The target was a DUF2147 domain-containing protein from Maritalea.

Target sequence: MNKFAKIGGAVALMLSMSAPAMAEMLNPEGMWTPGNKESRYEISYCGKKGTDLCAKVAWIDPKFVNNDNKKLLGTYLFEEIPMRGLNKWRGTIHFQGHKVNGTVKQLGGNKLSVKACLLFLCEEVMLDRVASK

Starting nanobody (VHH), numbered sequentially like the target: QVQLQESGGGLVQAGGSLRLSCAASGRGFIFVYLGWYRQAPGKERELVATIDIFGNTNYADSVRGRFTIARDNAKNTVYLQMNSLNPEDTAVYYCNAKASRSFLQLLRNYWGQGTQVTVSS

The two are predicted to dock like this:
Amino acid sequence: MNKFAKIGGAVALMLSMSAPAMAEMLNPEGMWTPGNKESRYEISYCGKKGTDLCAKVAWIDPKFVNNDNKKLLGTYLFEEIPMRGLNKWRGTIHFQGHKVNGTVKQLGGNKLSVKACLLFLCEEVMLDRVASK
Amino acid sequence: QVQLQESGGGLVQAGGSLRLSCAASGRGFIFVYLGWYRQAPGKERELVATIDIFGNTNYADSVRGRFTIARDNAKNTVYLQMNSLNPEDTAVYYCNAKASRSFLQLLRNYWGQGTQVTVSS
Repeated sequence: MNKFAKIGGAVALMLSMSAPAMAEMLNPEGMWTPGNKESRYEISYCGKKGTDLCAKVAWIDPKFVNNDNKKLLGTYLFEEIPMRGLNKWRGTIHFQGHKVNGTVKQLGGNKLSVKACLLFLCEEVMLDRVASK
Repeated sequence: QVQLQESGGGLVQAGGSLRLSCAASGRGFIFVYLGWYRQAPGKERELVATIDIFGNTNYADSVRGRFTIARDNAKNTVYLQMNSLNPEDTAVYYCNAKASRSFLQLLRNYWGQGTQVTVSS
């Protein structure tokens, strides 16, 4: 991120203050949650080269835990999915008992997109970063 | 909101056949598993059969070879073909769906109201 000057002239350069997010490698690692916040996924780099992406089910809101979903804790939403471009991974995603191919893109420091198709039904779901305190 | 509408129950003689149907509806829902459970008087509700969105089936041992589950994904409808019925199959049969609005959201269970199947000897 470039900084130009601390003088009042910095107002005149505000159009140039943002770099395109897609031009930079973003950091996907950390804790992430979907919009309903019922679950959290710990995302990390993994695999032999350290460029694959893994997502482990780290937490389920206790209000929604049941005998079927408690078994998801510690398992992977996706495991060792390879990088396919800048801020982009593609591989197998686990949909609660099923495997589907999907694409993960980091759209910003705090936003991930997960896109997958179950047969002919395709969805894109956003994950938001859970702030570390 | 998910709704499950059952039909096809009734009275049948031992050795006969029945076909149950259950239409699942809910805007934006993915019905990942559909299935049938039953509860006889004085007994706990038990699994009969399930079928996933890809067509993989699971049957209780007591019905294997006699009952067949199938689904129509275009209609979100599950069917239970029950052949070679005996009086021990008498129960209320409940449709079950395990469904979610998104593949990243937890599946939830939904139940129909039940349909009576009575097998006379």

All structures here were computed, and every statement about binding is a prediction drawn from a modeled interface rather than a measurement.

The first variant was F54T/R101E. In the binder's CDR2, F54 had packed against target H98, L118 and L119, while R101 in CDR3 only grazed target E123. The predicted effect was positive. T54 and E101 made only glancing contact with those same residues, but binder L106 gained packing on target S39 and I60, and binder Y33 lost its packing on target H98. The gain may have come from CDR3 settling differently, though neither mutation could be credited alone. This variant became the incumbent.

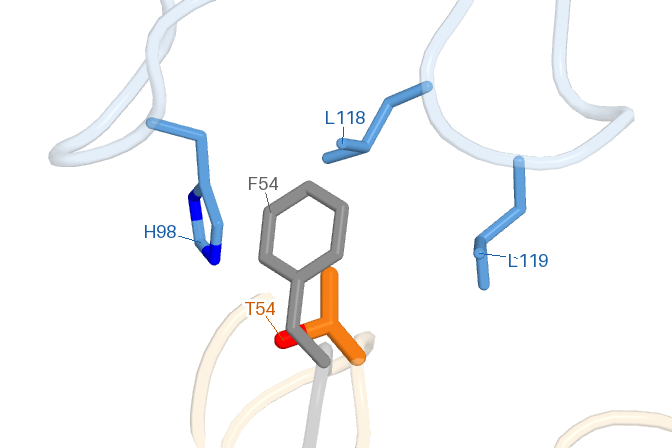
F54T is shown beside target H98, L118 and L119, with the old side chain gray, the new one orange and target residues blue. Here and below, any dashes link polar atoms that lie close in one sampled model; a bond that most other predictions lack is treated as absent in the text.

S102Y/L104A changed neighboring CDR3 positions. S102 had lightly brushed target E123 and V125, whereas L104 lay against target L77, F95, V114, V125 and L127, with a backbone hydrogen bond to Y41. The pair was predicted to be severely damaging. No reliable binding pose emerged. Alanine probably could not fill the leucine's hydrophobic pocket, although the bulky tyrosine may also have interfered.

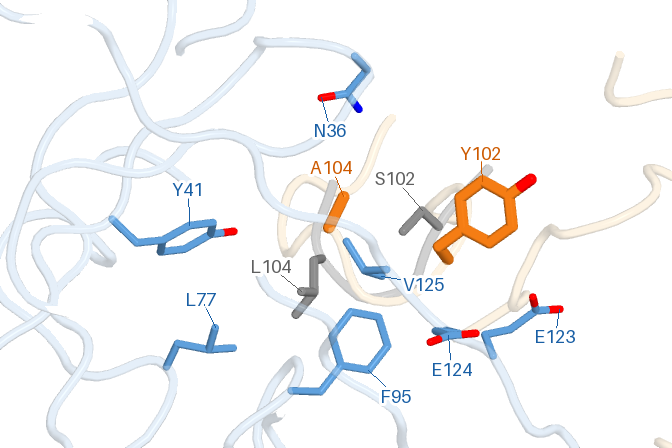
L104A and S102Y are shown with target Y41, L77, F95, E123 and V125.

S102L/F103V replaced the same serine along with F103, which had packed on target F95, L118, L121 and E123 and made backbone hydrogen bonds to Q96 and E123. The mutations were predicted to be tolerated, and the incumbent stayed. The pose shifted: L102 took over much of the phenylalanine's site, while V103 moved onto target L77, V114 and V125, previously covered by binder L104. The loop apparently slid by one residue, keeping both hydrophobic patches occupied.

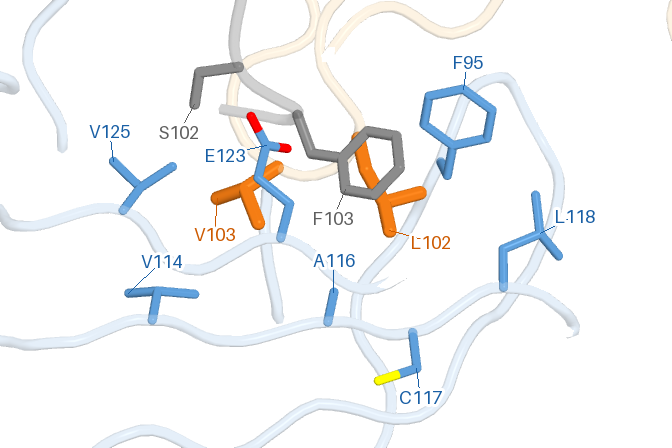
F103V and S102L are shown with target F95, V114, A116, L118, E123 and V125.

K98R/F103L altered the CDR3 lysine that formed a salt bridge with target D68, and the phenylalanine resting on target F95, L118, L121 and E123. Predicted binding was essentially unchanged. R98 kept the salt bridge and added packing on D68. L103 lost target L121 and the backbone bond to Q96 but held the other contacts, suggesting that a sizable aliphatic side chain could stand in for the ring. Neither mutation was kept.

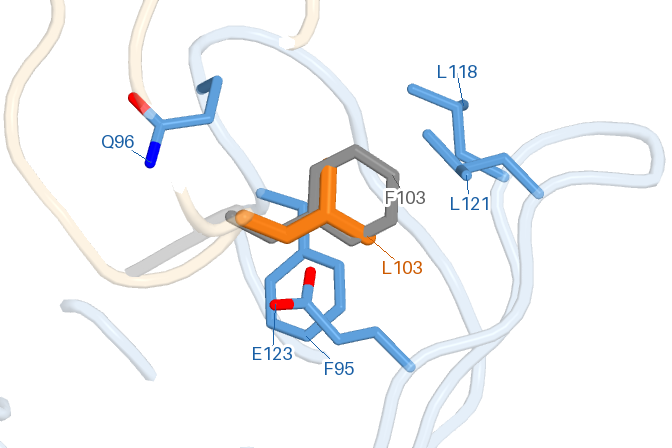
F103L is shown with target F95, Q96, L118, L121 and E123.

S102N exchanged the serine that skimmed target E123 and V125 for a somewhat larger polar residue. The predicted effect was neutral. N102 packed on target V125, while binder Q105 lost contact with target P34. A small extra contact at the edge of the hydrophobic patch seemed to be worth little, and serine remained.

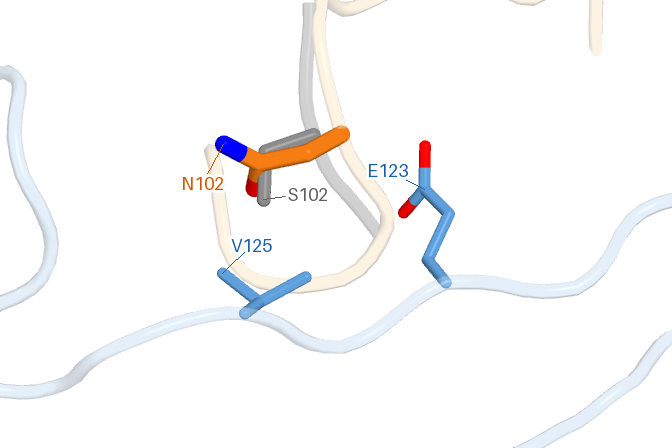
S102N is shown next to target E123 and V125.

L107I moved the branch point of a CDR3 side chain that had packed on target Q96. It was predicted to bind about as well as the incumbent. I107 still lay on Q96 and added a backbone hydrogen bond to target N66, so this site appeared to accept either isomer. The mutation was not carried forward.

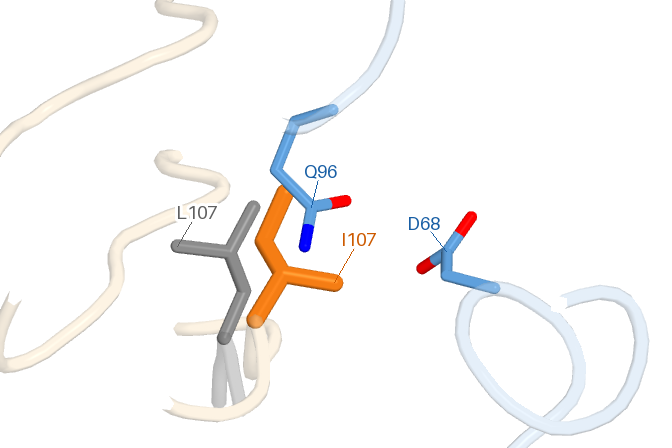
L107I is shown near target D68 and Q96.

F103A removed the ring that had contacted target F95, L118, L121 and E123. This was expected to hurt badly. A103 retained only the backbone hydrogen bond to E123, and neighboring binder L104 lost target L127. As a lone mutation, it pointed to side-chain burial at 103 as a major contribution that the backbone bond could not replace.

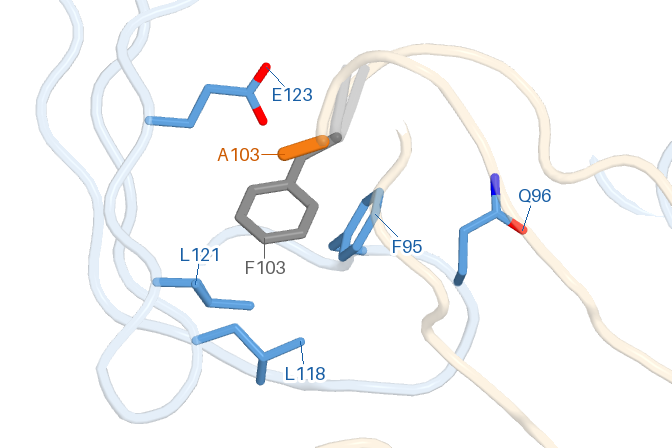
F103A is shown with target F95, Q96, L118, L121 and E123.

I53F/E101Y put aromatic rings in place of CDR2 I53, which had packed on target L118, and CDR3 E101, which hardly reached target E123. The variant was predicted to bind worse. F53 kept L118 and added target H98, while Y101 remained peripheral. The contacts did not explain the decline or show which mutation caused it.

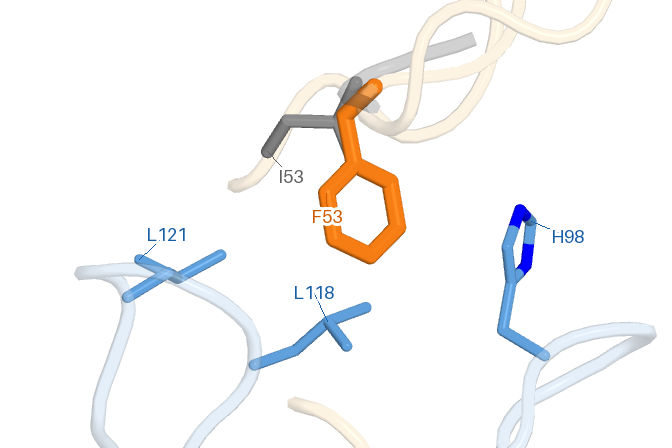
I53F is shown beside target H98, L118 and L121.

L106Y enlarged the CDR3 leucine that had nestled against target E38, S39 and I60. The predicted effect was strongly negative. Y106 hydrogen-bonded to E38 and packed on target E38, F64 and N69, but left S39 and I60. Binder F103 also lost target L121 and its backbone bond to E123. The ring probably did not fit the leucine's niche and pulled the loop out of position, which a new hydrogen bond could not offset.

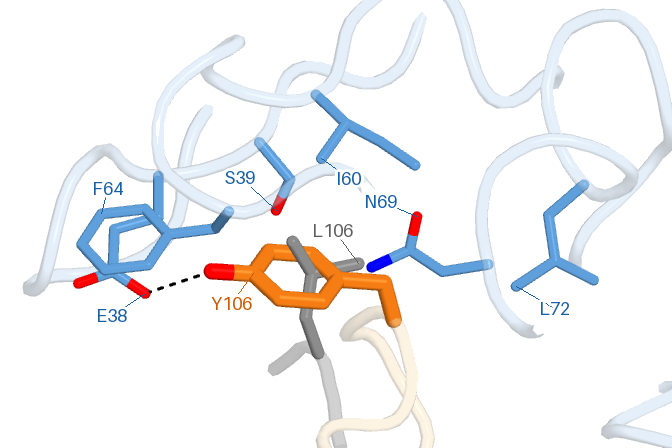
L106Y is shown among target E38, S39, I60, F64 and N69.

Y33F/F103P removed the CDR1 hydroxyl that hydrogen-bonded to the backbone of target Q96, along with the CDR3 ring on target F95, L118, L121 and E123. The variant was predicted to bind far worse. It could not be placed on the target with confidence. Proline lacks both the ring's reach and a backbone NH, making it a plausible culprit, but the loss of the hydroxyl was not tested separately.

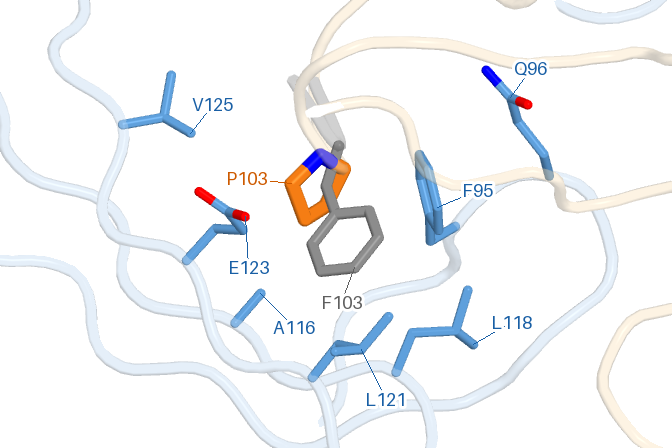
F103P is shown with target F95, Q96, L118, L121 and E123.

L106P introduced a rigid residue where leucine had touched target E38, S39 and I60. The change was expected to hurt. P106 held I60 and reached target N69 but gave up E38 and S39, while binder L107 gained backbone hydrogen bonds to target N66 and N69. Proline seemed to fill the niche only partly, at a smaller predicted cost than tyrosine.

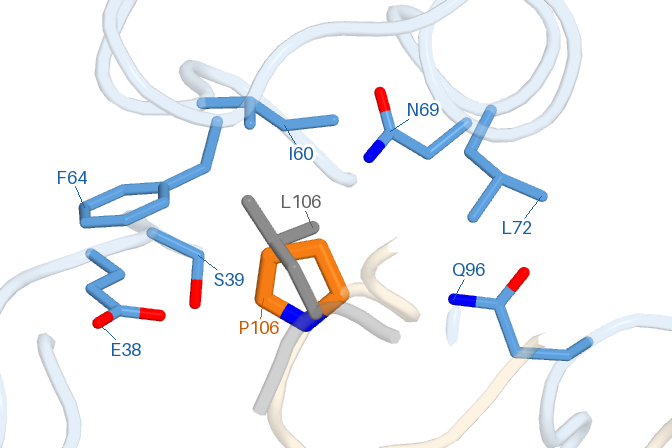
L106P is shown among target E38, S39, I60, F64 and N69.

F103R/L106F replaced both the phenylalanine on target F95, L118, L121 and E123 and the leucine on target E38, S39 and I60. Together they were predicted to be highly damaging. The model yielded no dependable pose. Either could have been responsible, since arginine brought charge to a largely hydrophobic patch and phenylalanine put a ring where tyrosine had fared poorly.

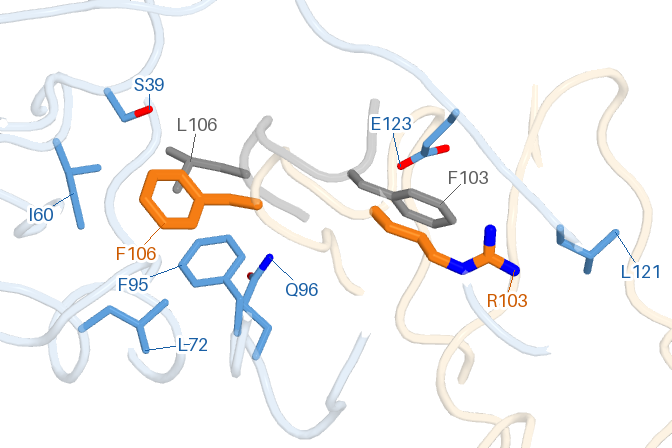
F103R and L106F are shown with target S39, I60, F95, L121 and E123.

L106D placed a carboxylate at the position that had packed against target E38, S39 and I60. Its predicted effect was sharply negative. The binding pose was again unresolved. Aspartate would likely forfeit the nonpolar contact with I60, be costly to bury and repel E38.

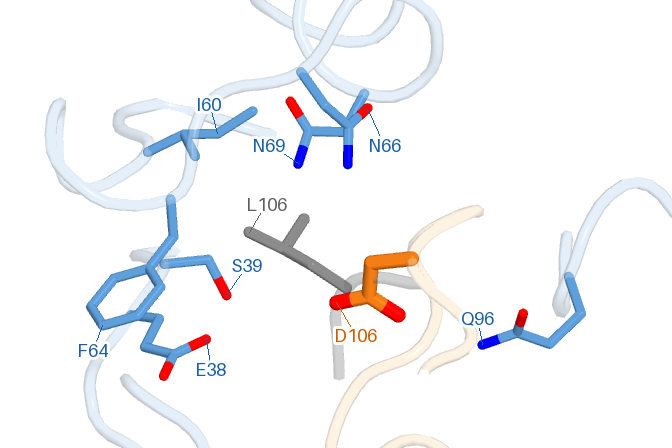
L106D is shown among target E38, S39, I60, F64 and N69.

Q105G deleted a CDR3 side chain that had packed on target P34 and N36, at a position whose backbone hydrogen-bonded to target Q96. The mutation was predicted to be advantageous. G105 kept the backbone bond. Binder I30 and S100 gained packing on target F95, as did binder K98 on target D68, although binder L106 lost target S39. Glycine's small size and backbone freedom may have let the loop seat more closely. This variant became the incumbent.

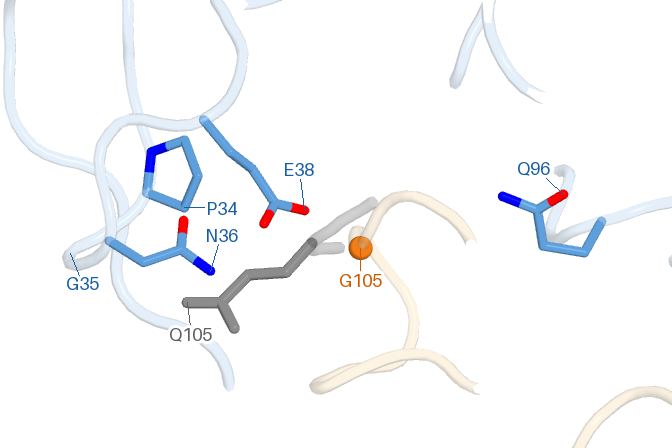
Q105G is shown with target P34, G35, N36, E38 and Q96.

L104W/L107I changed the leucine in the pocket of target L77, V114, V125 and L127, and the leucine that now packed on target D68 and Q96 with backbone bonds to N66 and N69. The predicted effect was negative. I107 preserved those contacts. W104 reached target I93 but lost L127, while binder I30 lost target F95 and binder L106 lost a backbone bond to target E38. Since L107I had been neutral on the previous incumbent, an oversized tryptophan was the likelier cause.

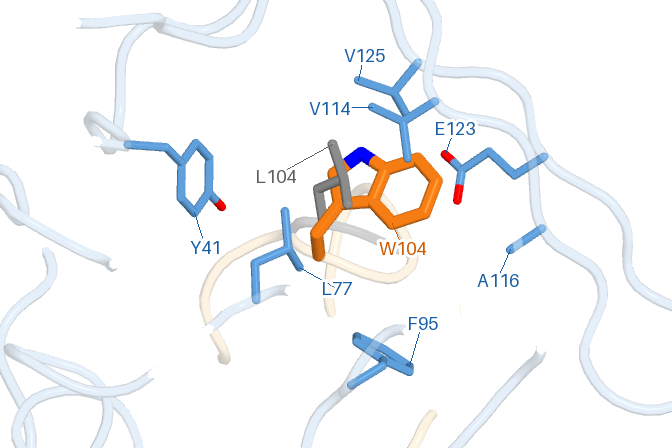
L104W is shown with target Y41, L77, V114, A116 and V125.

F103W/L107V enlarged the ring that by now covered target F95, A116, C117, L118, L121, C122 and E123, and shortened the leucine on target D68 and Q96. This variant was predicted to bind worse than the incumbent. V107 kept the leucine's contacts. W103 hydrogen-bonded to the backbone of A116 but lost C117, C122 and the backbone bond to E123, and binder G105 lost its bond to target Q96. The indole may have displaced the loop, though a cost from valine could not be excluded.

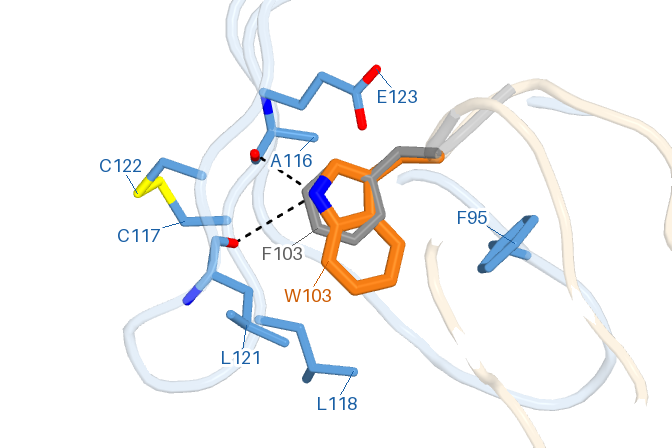
F103W is shown with target F95, A116, C117, L118, L121, C122 and E123.

S102T added a methyl group to a serine in faint contact with target F95, E123 and V125. It was predicted to be tolerated, without a clear gain. T102 packed on E123 and V125, but as with asparagine, more contact at this edge appeared to matter little. The incumbent was retained.

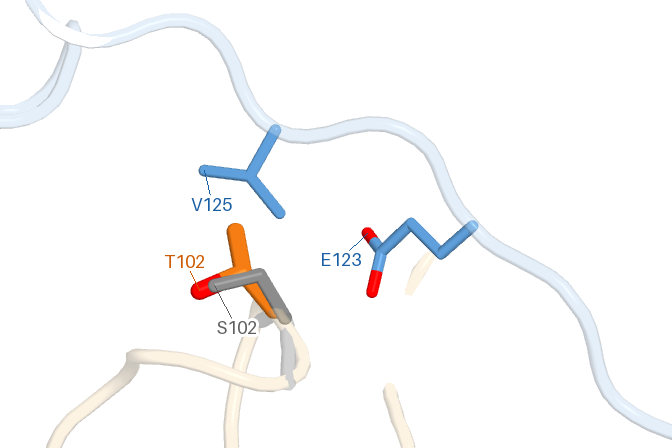
S102T is shown next to target E123 and V125.

D52G/I53V trimmed CDR2, where D52 had packed on and hydrogen-bonded to target H98, and I53 had rested on target L118. Predicted binding stayed about level, and the pair was not adopted. G52 made no consistent contact, while V53 touched both H98 and L118. Either the hydrogen bond contributed little or the valine made up for it.

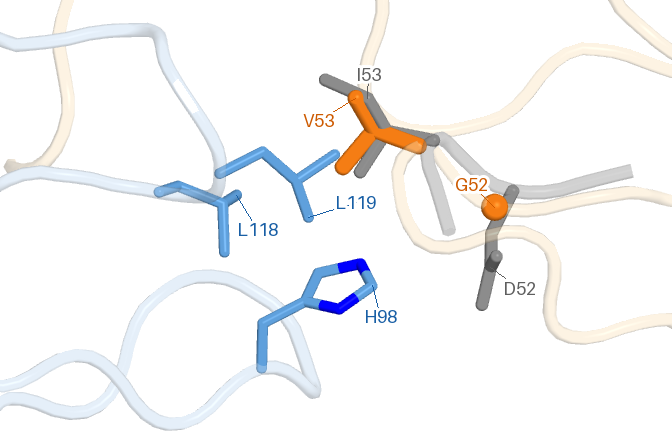
I53V and D52G are shown near target H98, L118 and L119.

The best design overall carried F54T/R101E/Q105G. It was predicted to bind far better than the starting nanobody, with moderate confidence in the modeled interface.

Final sequence: QVQLQESGGGLVQAGGSLRLSCAASGRGFIFVYLGWYRQAPGKERELVATIDITGNTNYADSVRGRFTIARDNAKNTVYLQMNSLNPEDTAVYYCNAKASESFLGLLRNYWGQGTQVTVSS

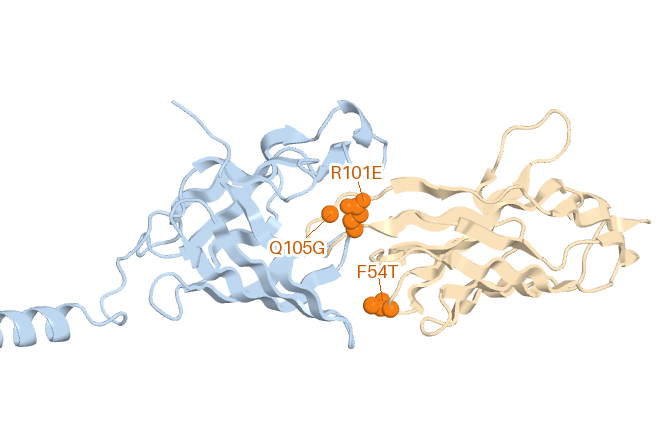
The whole final complex is shown with the target pale blue, the binder pale orange and the side chains that differ from the start as orange spheres.

The predictions favored an interface carried by hydrophobic side chains in CDR3. Binder 103 needed a substantial nonpolar group on target F95, L118 and L121: phenylalanine served, and leucine was tolerated alongside K98R. Leucine was favored at binder 104, in the pocket of target L77, V114, V125 and L127, and at binder 106, against target E38, I60, F64 and N69. Between them, glycine was preferred to glutamine at 105.

Around this core, the best model kept backbone hydrogen bonds from binder 103–107 to target E123, Y41, Q96, E38, N66 and N69, and a bond from binder Y33 to the backbone of target Q96. Basic side chains at binder 98 and 108 paired with target D68 and E38, although their removal was never tested. Binder 52, 53, 102 and 107 accepted modest changes, and 54 did not need a ring when changed together with 101.

The predictions argued against alanine at binder 103 and against tyrosine, proline or aspartate at 106. Less certainly, because they came in pairs, they also disfavored proline, arginine or tryptophan at 103 and alanine or tryptophan at 104. Filling the hydrophobic sites while preserving the loop's backbone contacts appeared to count for more than adding bulk or an extra hydrogen bond.